Biochemist: The target is an ArsR family transcriptional regulator: MCNDVSCKPPEDVPPNWLRLRNFVRALRFPTRWLIIRYIGNGSRSTREIYEYLIKKGEQLTKSGLYYHLSELKNAGIIEVAGYIEEGGGAPEKVWRLKTKKIVINLLETEEAGD

The starting antibody Fv, numbered sequentially along each chain, is: VH: QVQLQESGPGLVKPSETLSLTCTVSGFSVSDDIWHWVRQAPGKGLEWLGVIDDEGDTDYNTPFTSRLTISVDTSKNQFSLKLSSVTAADTAVYYCARIYDPANPHWGQGTLVTVSS VL: EIVLTQSPDFQSVTPKEKVTITCRASQSVVFALHWYQQKPDQSPKLLIKHADDLMSGIPSRFSGSGSGTDFTLTINSLEAEDAATYYCQQIYSNPITFGQGTKLEIK

In silico complex, binder last:
């Protein structure tokens, strides 16, 4: 009970709420679901992802694809798995899923054997 | 913290090349992609182009023949060159990080005047 | 190229009134629509990302809505400090484009 003039409201939101919000905002773009499915249980280069999306009818440039990849990476959904060299070209990033499942515990009070 | 700072000459003569540098602090220039945007006095914002972490560029259509964006990793900088300038190229030029809207960064801008 | 058309171009508004600015895209940008505030002699300041996600430190009187082609920026109780030019921006596809701007002044 907070009846003291020195009492301050909580400054932080719960970690599980922030985590849920970040995933929802990252995943509300249909294009990003195509990327996730195409990577699947393996890995795909940026060029492979781009070519796949174009074949599926997406209207973006390779640099525009970076926007979607950056958002998925920042949300912790994908990560850079390595680099490949395309003969004489600059190294190209290879992507894999960092997580394949999102679990949010609504009653995040304690971590021990609940 | 990431900071972006534009530098370069504030006055350029017509037909010459406008050259600007953006110095990146608090982050490696090779780990992200970087944009140039300009704004003519009293006008709106105009995207010029981007350079990605692999050195590939994408330029707005009106500038494809005149614009070069490049990276100098040893100085942690990226740069703009715009050739054959006219008075229409007078503007405030911004360097920016745009594709990461969770962490957007804009430089403070630098005015470049094209005048005899 | 995706053209963004803002409305109105200019608005003179009484303090404490509600302000609504619209942005229409020539084709769908899904949620990749951002709102910037720019005061004279300053860099653009990101207010709202992804149509409705208010940036940290921005007053709660600012809100955004919409998806696809039709987007709205709302200021629920205008303050004197809100006098500025407002731009929508799409980052869905290159070239990145901005609306033409909406200048707000205080009566």
């Amino acid at each position: 009970m907070c009846n003291d003039v020195s009492c301050k409201p909580p400054e932080d939101v719960p970690p599980n709420w922030l985590r849920l919000r970040n995933f929802v905002r990252a995943l509300r773009f249909p294009t990003r679901w195509l990327i996730i499915r195409y990577i699947g249980n393996g890995s795909r280069s940026t060029r492979e992802i781009y070519e796949y999306l174009i074949k599926k009818g997406e209207q973006l440039t390779k640099s525009g694809l970076y926007y979607h990849l950056s958002e998925l990476k920042n949300a912790g959904i994908i990560e850079v798995a390595g680099y490949i060299e395309e003969g004489g070209g600059a190294p190209e990033k290879v992507w894999r899923l960092k997580t394949k499942k999102i679990v949010i515990n609504l009653l995040e009070t304690e971590e021990a054997g609940d | 913290q990431v900071q972006l700072q534009e530098s370069g000459p504030g006055l350029v003569k017509p037909s010459e090349t406008l050259s600007l540098t953006c110095t990146v602090s608090g982050f490696s220039v090779s780990d992200d992609i970087w944009h140039w945007v300009r704004q003519a006095p009293g006008k709106g914002l105009e995207w010029l182009g981007v350079i990605d972490d692999e050195g590939d560029t994408d330029y707005n259509t009106p500038f494809t023949s005149r614009l070069t964006i490049s990276v100098d990793t040893s100085k942690n900088q990226f740069s703009l060159k715009l050739s054959s300038v006219t008075a229409a190229d007078t503007a405030v030029y911004y360097c920016a990080r745009i594709y990461d809207p969770a962490n957007p960064h804009w430089g403070q801008g630098t005015l470049v005047t094209v005048s005899s | 190229e995706i053209v963004l058309t803002q409305s109105p171009d200019f608005q003179s508004v009484t303090p404490k009134e509600k302000v609504t600015i619209t942005c229409r895209a020539s084709q769908s940008v899904v949620f990749a629509l951002h709102w910037y505030q720019q005061k004279p002699d300053q860099s653009p300041k990101l207010l709202i990302k992804h149509a409705d996600d208010l940036m940290s430190g921005i007053p709660s009187r600012f809100s955004g809505s919409g998806s696809g082609t039709d987007f709205t920026l709302t200021i629920n109780s205008l303050e004197a400090e809100d006098a500025a030019t407002y731009y929508c921006q799409q980052i869905y596809s290159n070239p990145i484009t901005f609306g033409q701007g909406t200048k707000l002044e205080i009566k």

Structural biologist: Every structure and effect we discuss is computed, not measured.

Biochemist: Suppose we change heavy-chain proline 101 to tyrosine. What happens to binding?

Structural biologist: It is predicted to weaken, so proline stays. Proline only grazes target Glu71, and the mutant cannot be placed reliably. The loop may need proline's rigidity or compactness.

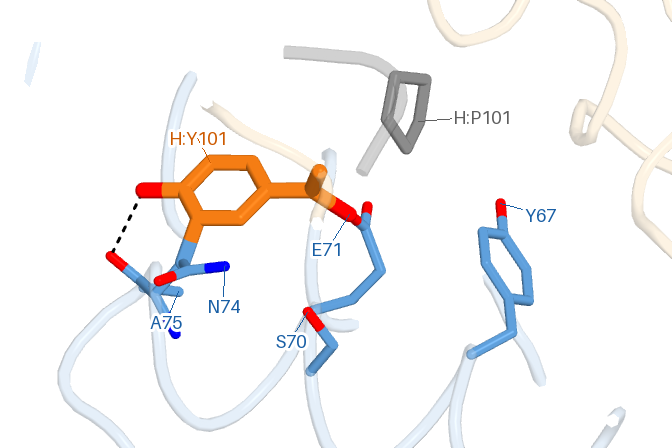
Heavy-chain proline 101 (gray) to tyrosine (orange), with target Tyr67, Ser70, Glu71 and Asn74 in blue. The close-ups each come from a single predicted structure, whose polar contacts are dashed; only those that persist from model to model count as bonds in the text.

Biochemist: Is binding preserved with light-chain phenylalanine 31 to leucine and aspartate 52 to tyrosine?

Structural biologist: No, predicted binding is reduced, and we keep neither. The phenylalanine rests against target Arg28 and Phe29, while the aspartate forms salt bridges with target Arg25 and Arg28. The mutant's arrangement is uncertain, and losing either the ring or the charge could matter.

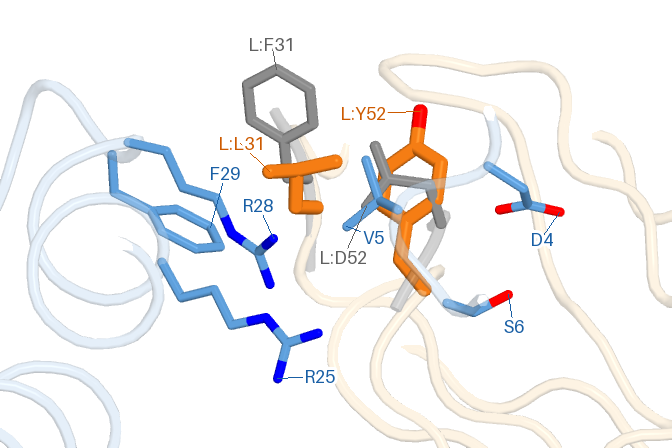
Light-chain phenylalanine 31 to leucine and aspartate 52 to tyrosine, with target Arg25, Arg28 and Phe29.

Biochemist: Good or bad for binding: heavy-chain isoleucine 33 to valine?

Structural biologist: Good, by prediction, making this the best design so far. Both side chains lie against target Tyr66, but heavy-chain Asp58 now meets target Thr61, and heavy-chain Tyr99 reaches target Gly64. Trimming a carbon may let the neighboring loops settle closer.

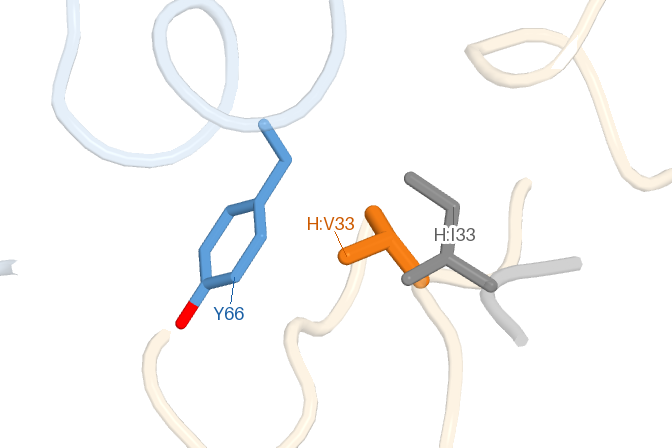
Heavy-chain isoleucine 33 to valine, with target Tyr66.

Biochemist: Does light-chain tyrosine 92 to leucine match, exceed or fall short of that design?

Structural biologist: It exceeds it in predicted binding and is carried forward. Tyrosine makes no lasting contact, whereas leucine nestles against target Phe29 and Tyr67, probably fitting that aromatic patch better.

Elsewhere, heavy-chain Asp31 gains a backbone hydrogen bond to target Lys93, heavy-chain Glu54 pairs with target Arg47, and light-chain Phe31 meets target Arg25. In exchange, light-chain His50 and Asp52 lose their bonds to target Arg28, and the histidine leaves target Phe29.

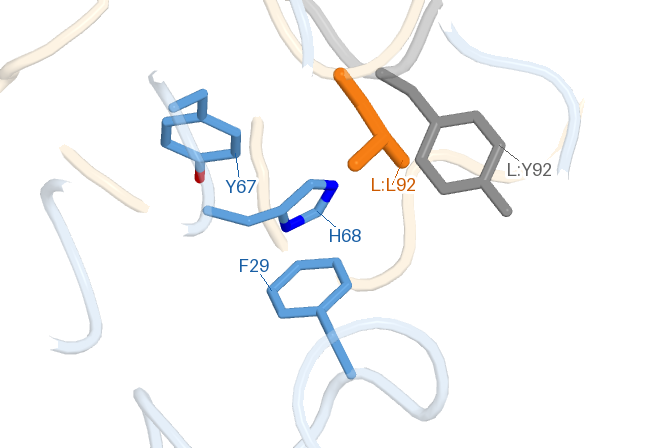
Light-chain tyrosine 92 to leucine, with target Phe29, Tyr67 and His68.

Biochemist: What would happen with heavy-chain aspartate 58 to histidine?

Structural biologist: Binding is expected to weaken greatly, so aspartate stays. It sits against target Thr61 and hydrogen-bonds to it, while histidine only brushes target Thr61 and Ser63. The binder shifts and loses some packing at target Gly64 and Tyr67, suggesting that the ring fits this polar spot poorly.

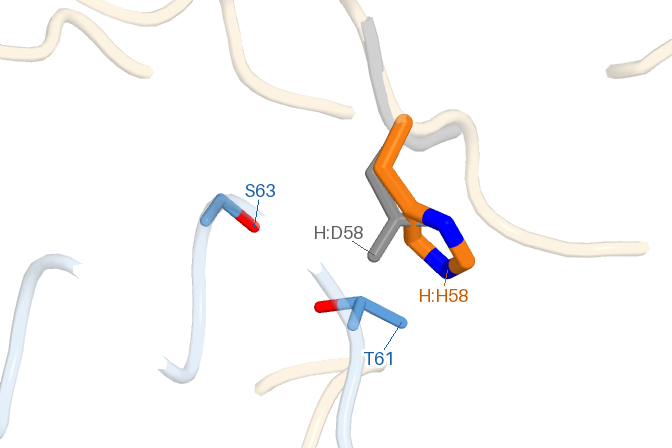
Heavy-chain aspartate 58 to histidine, with target Thr61 and Ser63.

Biochemist: Does binding hold with light-chain valine 30 to glycine and leucine 92 to tyrosine?

Structural biologist: No, it drops in the prediction, and both are set aside. Valine touches target Phe29, and leucine touches target Phe29 and Tyr67; neither replacement keeps a stable contact. Tyrosine has already fared worse here, so it probably contributes, but glycine's share is unknown.

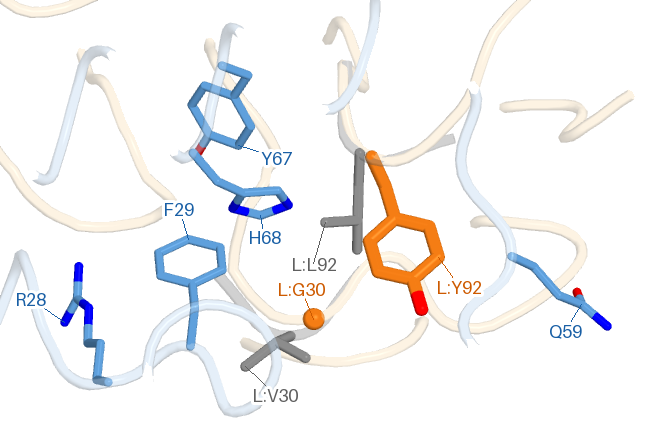
Light-chain valine 30 to glycine and leucine 92 to tyrosine, with target Arg28, Phe29 and Tyr67.

Biochemist: Is heavy-chain asparagine 103 to leucine good or bad?

Structural biologist: Bad for predicted binding, so asparagine remains. It skims target Asn74, while leucine has no consistent partner. Heavy-chain Pro101 and light-chain Leu92 also lose contact with target Tyr67, so asparagine may help indirectly by shaping its loop.

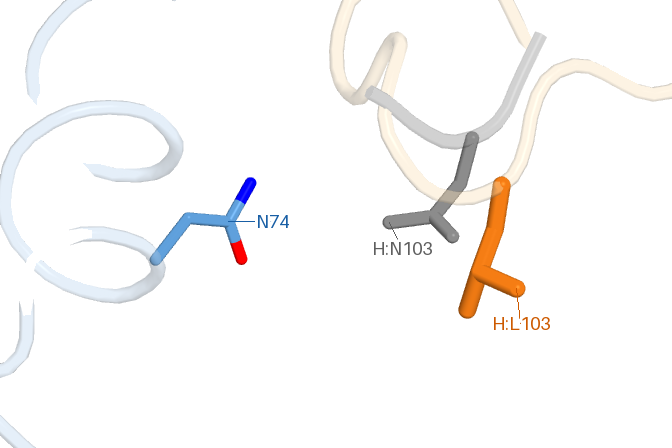
Heavy-chain asparagine 103 to leucine, with target Asn74.

Biochemist: How does heavy-chain aspartate 53 to tryptophan, with aspartate 100 to serine, compare with the best design so far?

Structural biologist: It falls far short in predicted binding and is dropped. Heavy-chain Asp53 hydrogen-bonds to target Tyr66, leans on it and forms a salt bridge with target Lys93. Heavy-chain Asp100 hydrogen-bonds to target Asn74. The mutant has no dependable structure, and we cannot separate added bulk from lost charge.

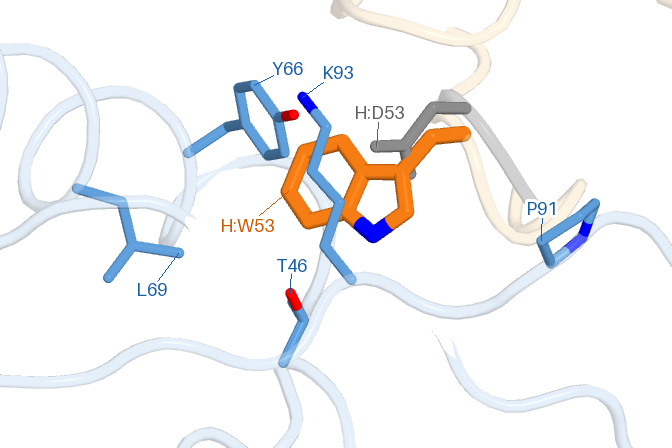
Heavy-chain aspartate 53 to tryptophan, overlaid on the earlier design's pose, with target Tyr66, Pro91 and Lys93.

Biochemist: Suppose we combine heavy-chain aspartate 31 to asparagine with light-chain isoleucine 91 to glycine.

Structural biologist: Modelled binding weakens sharply, so neither is kept. The aspartate has a backbone hydrogen bond with target Lys93, and the isoleucine presses against target Tyr67. Asparagine could in principle keep such a bond, while glycine has no side chain to pack, but the mutant's placement is too uncertain to assign blame.

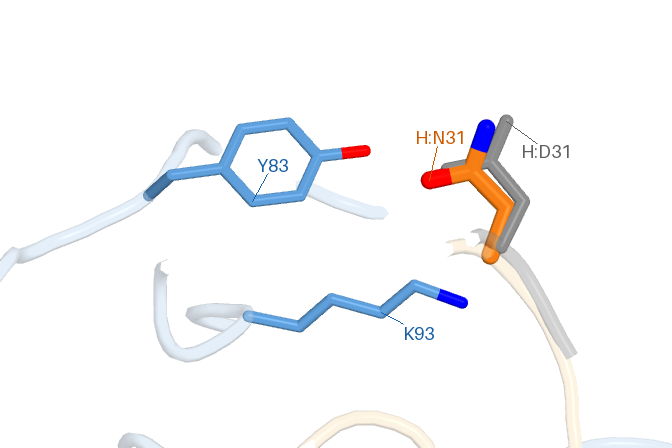
Heavy-chain aspartate 31 to asparagine, overlaid on the earlier design's pose, with target Tyr83 and Lys93.

Biochemist: Is binding preserved with light-chain aspartate 52 to isoleucine?

Structural biologist: No, it is predicted to fall, and aspartate stays. In the best design so far, it forms salt bridges with target Arg21 and Arg25, whereas isoleucine holds neither. This basic patch seems to want a negative charge, consistent with the earlier mutant carrying tyrosine here.

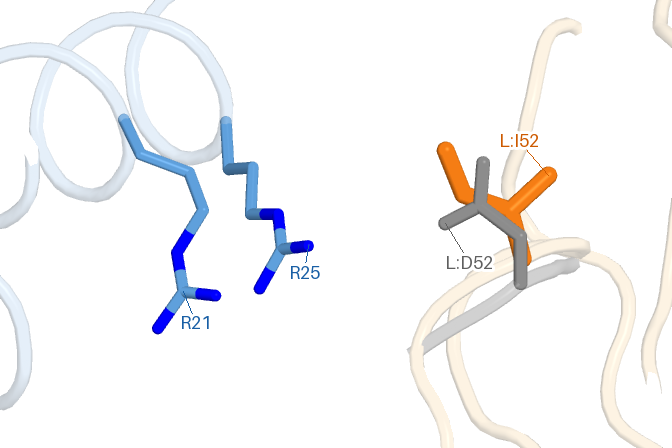
Light-chain aspartate 52 to isoleucine, with target Arg21 and Arg25.

Biochemist: Good or bad: light-chain histidine 34 to tyrosine?

Structural biologist: Very bad in the prediction, so we keep histidine. Either residue only grazes target Tyr67, so local contacts don't explain it. Farther away, some packing is gained, but heavy-chain Asp31 and Glu54 lose their bonds to target Lys93 and Arg47, respectively. Perhaps the larger ring disturbs how the antibody chains sit together.

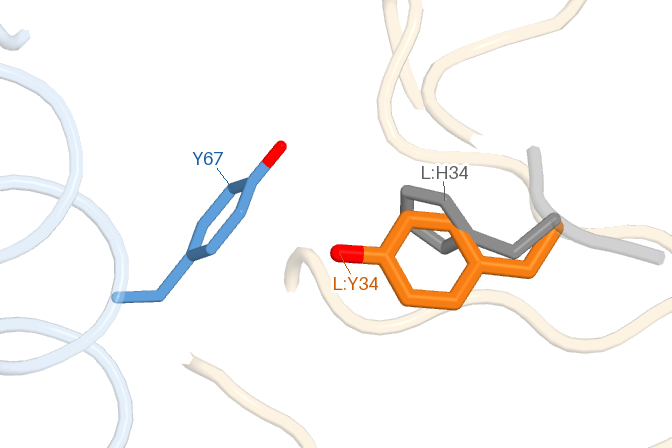
Light-chain histidine 34 to tyrosine, with target Tyr67.

Biochemist: Does light-chain alanine 32 to valine, with aspartate 53 to glutamate, match, exceed or trail the best design so far?

Structural biologist: It exceeds it in computed binding, and both replacements carry forward. Valine keeps alanine's contact with target Tyr67 and adds target Phe29. Glutamate forms a salt bridge with target Arg25, which the shorter aspartate scarcely reaches. Light-chain Val30 gains target Arg28, although light-chain His50 loses target Glu71 and light-chain Leu92 loses target Tyr67. Extra reach may help at both positions, but neither earns the credit alone.

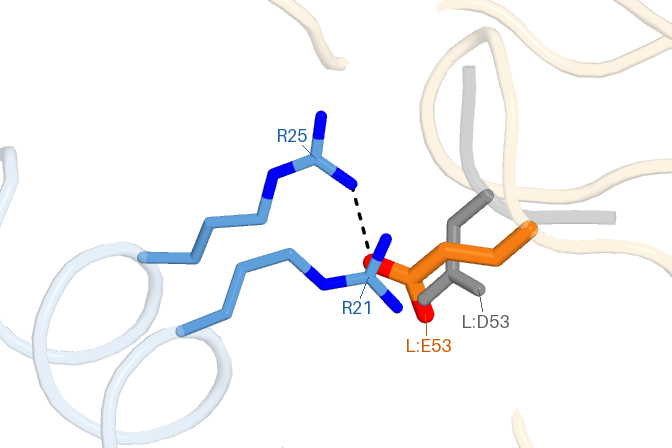
Light-chain aspartate 53 to glutamate, with target Arg21 and Arg25.

Biochemist: What if we change heavy-chain aspartate 31 to tyrosine?

Structural biologist: Little change in binding is predicted, so aspartate remains. The backbone hydrogen bond to target Lys93 survives, and the ring adds packing against target Tyr83 and Pro91. Extra contact need not bring a benefit.

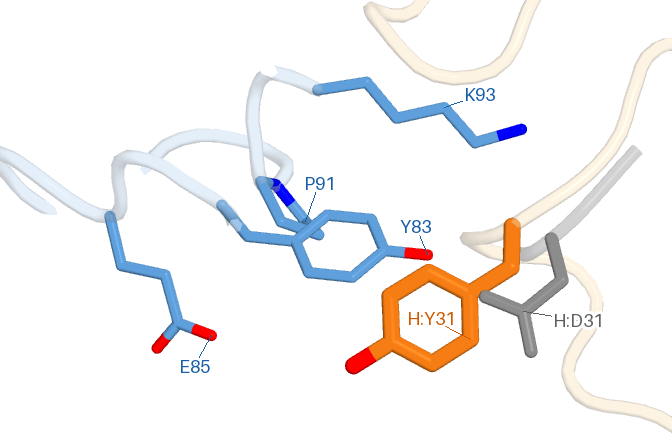
Heavy-chain aspartate 31 to tyrosine, with target Tyr83, Pro91 and Lys93.

Biochemist: Is binding maintained with heavy-chain aspartate 58 to threonine and light-chain valine 32 to threonine?

Structural biologist: No, predicted binding is greatly reduced, and both are discarded. The heavy-chain threonine still touches target Thr61 and hydrogen-bonds to target Ser63, but lacks aspartate's hydrogen bond to the former. The light-chain threonine keeps target Phe29 and loses target Tyr67. Heavy-chain Asp56 also loses its salt bridge to target Arg47. Either removing the charge or putting a hydroxyl among aromatic rings could be costly.

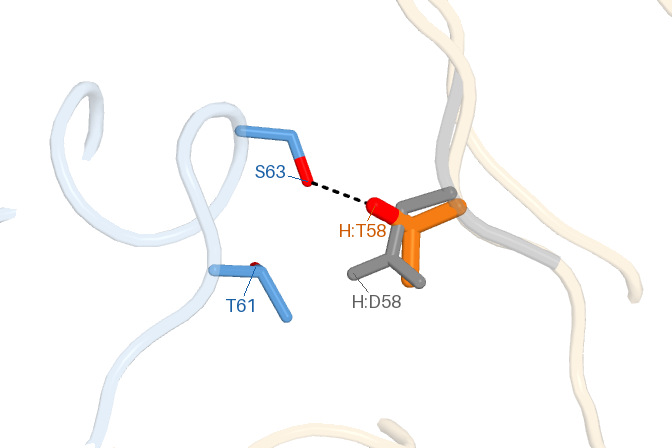
Heavy-chain aspartate 58 to threonine, with target Thr61 and Ser63.

Biochemist: Is heavy-chain aspartate 100 to serine good or bad on its own?

Structural biologist: Very bad for predicted binding, so aspartate stays. Its hydrogen bond to target Asn74 disappears, presumably because serine is too short. Heavy-chain Tyr99 also leaves target Gly64, and heavy-chain Pro101 leaves target Tyr67. This replacement might explain the earlier result with tryptophan at heavy-chain 53, though that doesn't show tryptophan is harmless.

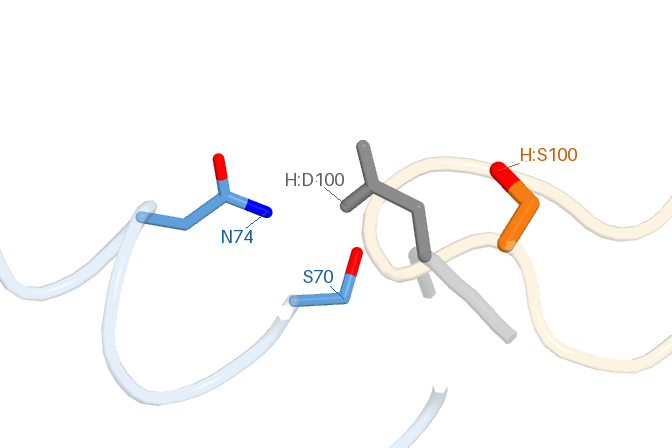
Heavy-chain aspartate 100 to serine, with target Ser70 and Asn74.

Biochemist: Where does heavy-chain aspartate 31 to tryptophan, with tyrosine 99 to valine, stand against the best design so far?

Structural biologist: It falls short in predicted binding and is not kept. Tryptophan retains the backbone bond to target Lys93 and lies against that lysine and target Tyr83. Valine keeps tyrosine's contacts with target Ser63, Tyr66 and Tyr67 but misses Gly64. Despite new packing elsewhere, heavy-chain Asp56 loses its salt bridges to target Arg47 and Lys62. That may outweigh the gains, and either replacement could be responsible.

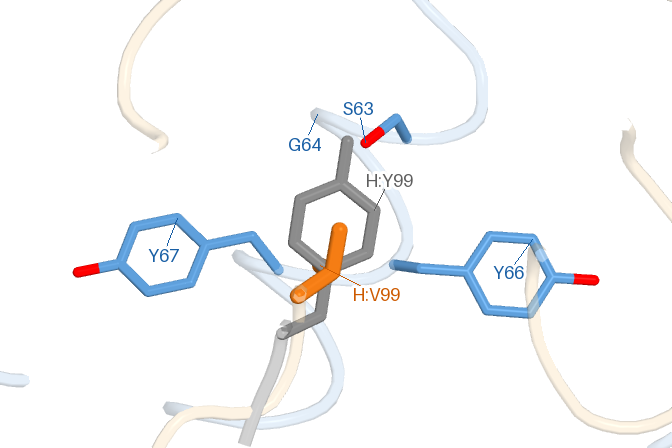
Heavy-chain tyrosine 99 to valine, with target Ser63, Gly64, Tyr66 and Tyr67.

Biochemist: Which design is best overall?

Structural biologist: The one combining heavy-chain Val33 with light-chain Val32, Glu53 and Leu92. Its interface is confidently modelled, and its predicted binding is far better than the start's: VH: QVQLQESGPGLVKPSETLSLTCTVSGFSVSDDVWHWVRQAPGKGLEWLGVIDDEGDTDYNTPFTSRLTISVDTSKNQFSLKLSSVTAADTAVYYCARIYDPANPHWGQGTLVTVSS VL: EIVLTQSPDFQSVTPKEKVTITCRASQSVVFVLHWYQQKPDQSPKLLIKHADELMSGIPSRFSGSGSGTDFTLTINSLEAEDAATYYCQQILSNPITFGQGTKLEIK

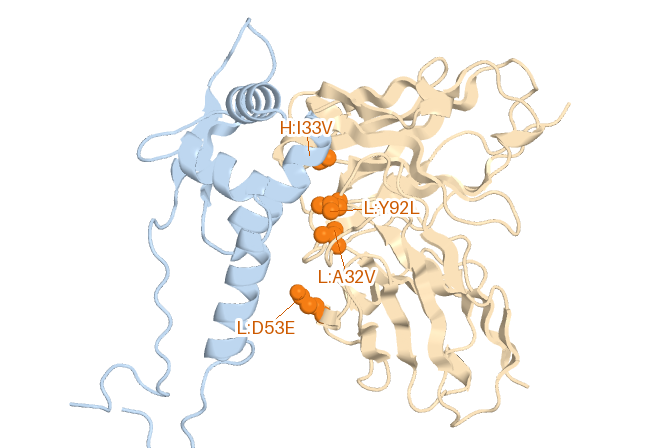
The final complex, with the target pale blue, the binder pale orange and side chains that differ from the start as orange spheres.

Biochemist: So what does this target want from a binder?

Structural biologist: The predictions favor snug hydrophobic packing around target Phe29, Tyr66 and Tyr67. Moderately sized aliphatic side chains supply it at light-chain 30, 32, 91 and 92 and heavy-chain 33, alongside the rings of light-chain Phe31 and heavy-chain Tyr99 and Pro101.

Around that patch, they favor acids. Light-chain 52 and 53 face the target's Arg21 and Arg25 patch, while heavy-chain 52, 53, 54 and 56 face target Arg47, Lys62 and Lys93. Heavy-chain Asp58 and Asp100 look especially important, the first hydrogen-bonding to target Thr61 and Ser63, the second to target Asn74.

Heavy-chain 31 tolerates tyrosine without gain. The predictions argue against neutralizing light-chain 52 or heavy-chain 58 or 100, against leucine at heavy-chain 103, and against tyrosine at light-chain 34 or 92 or heavy-chain 101. Even a residue that hardly touches the target can be costly to replace.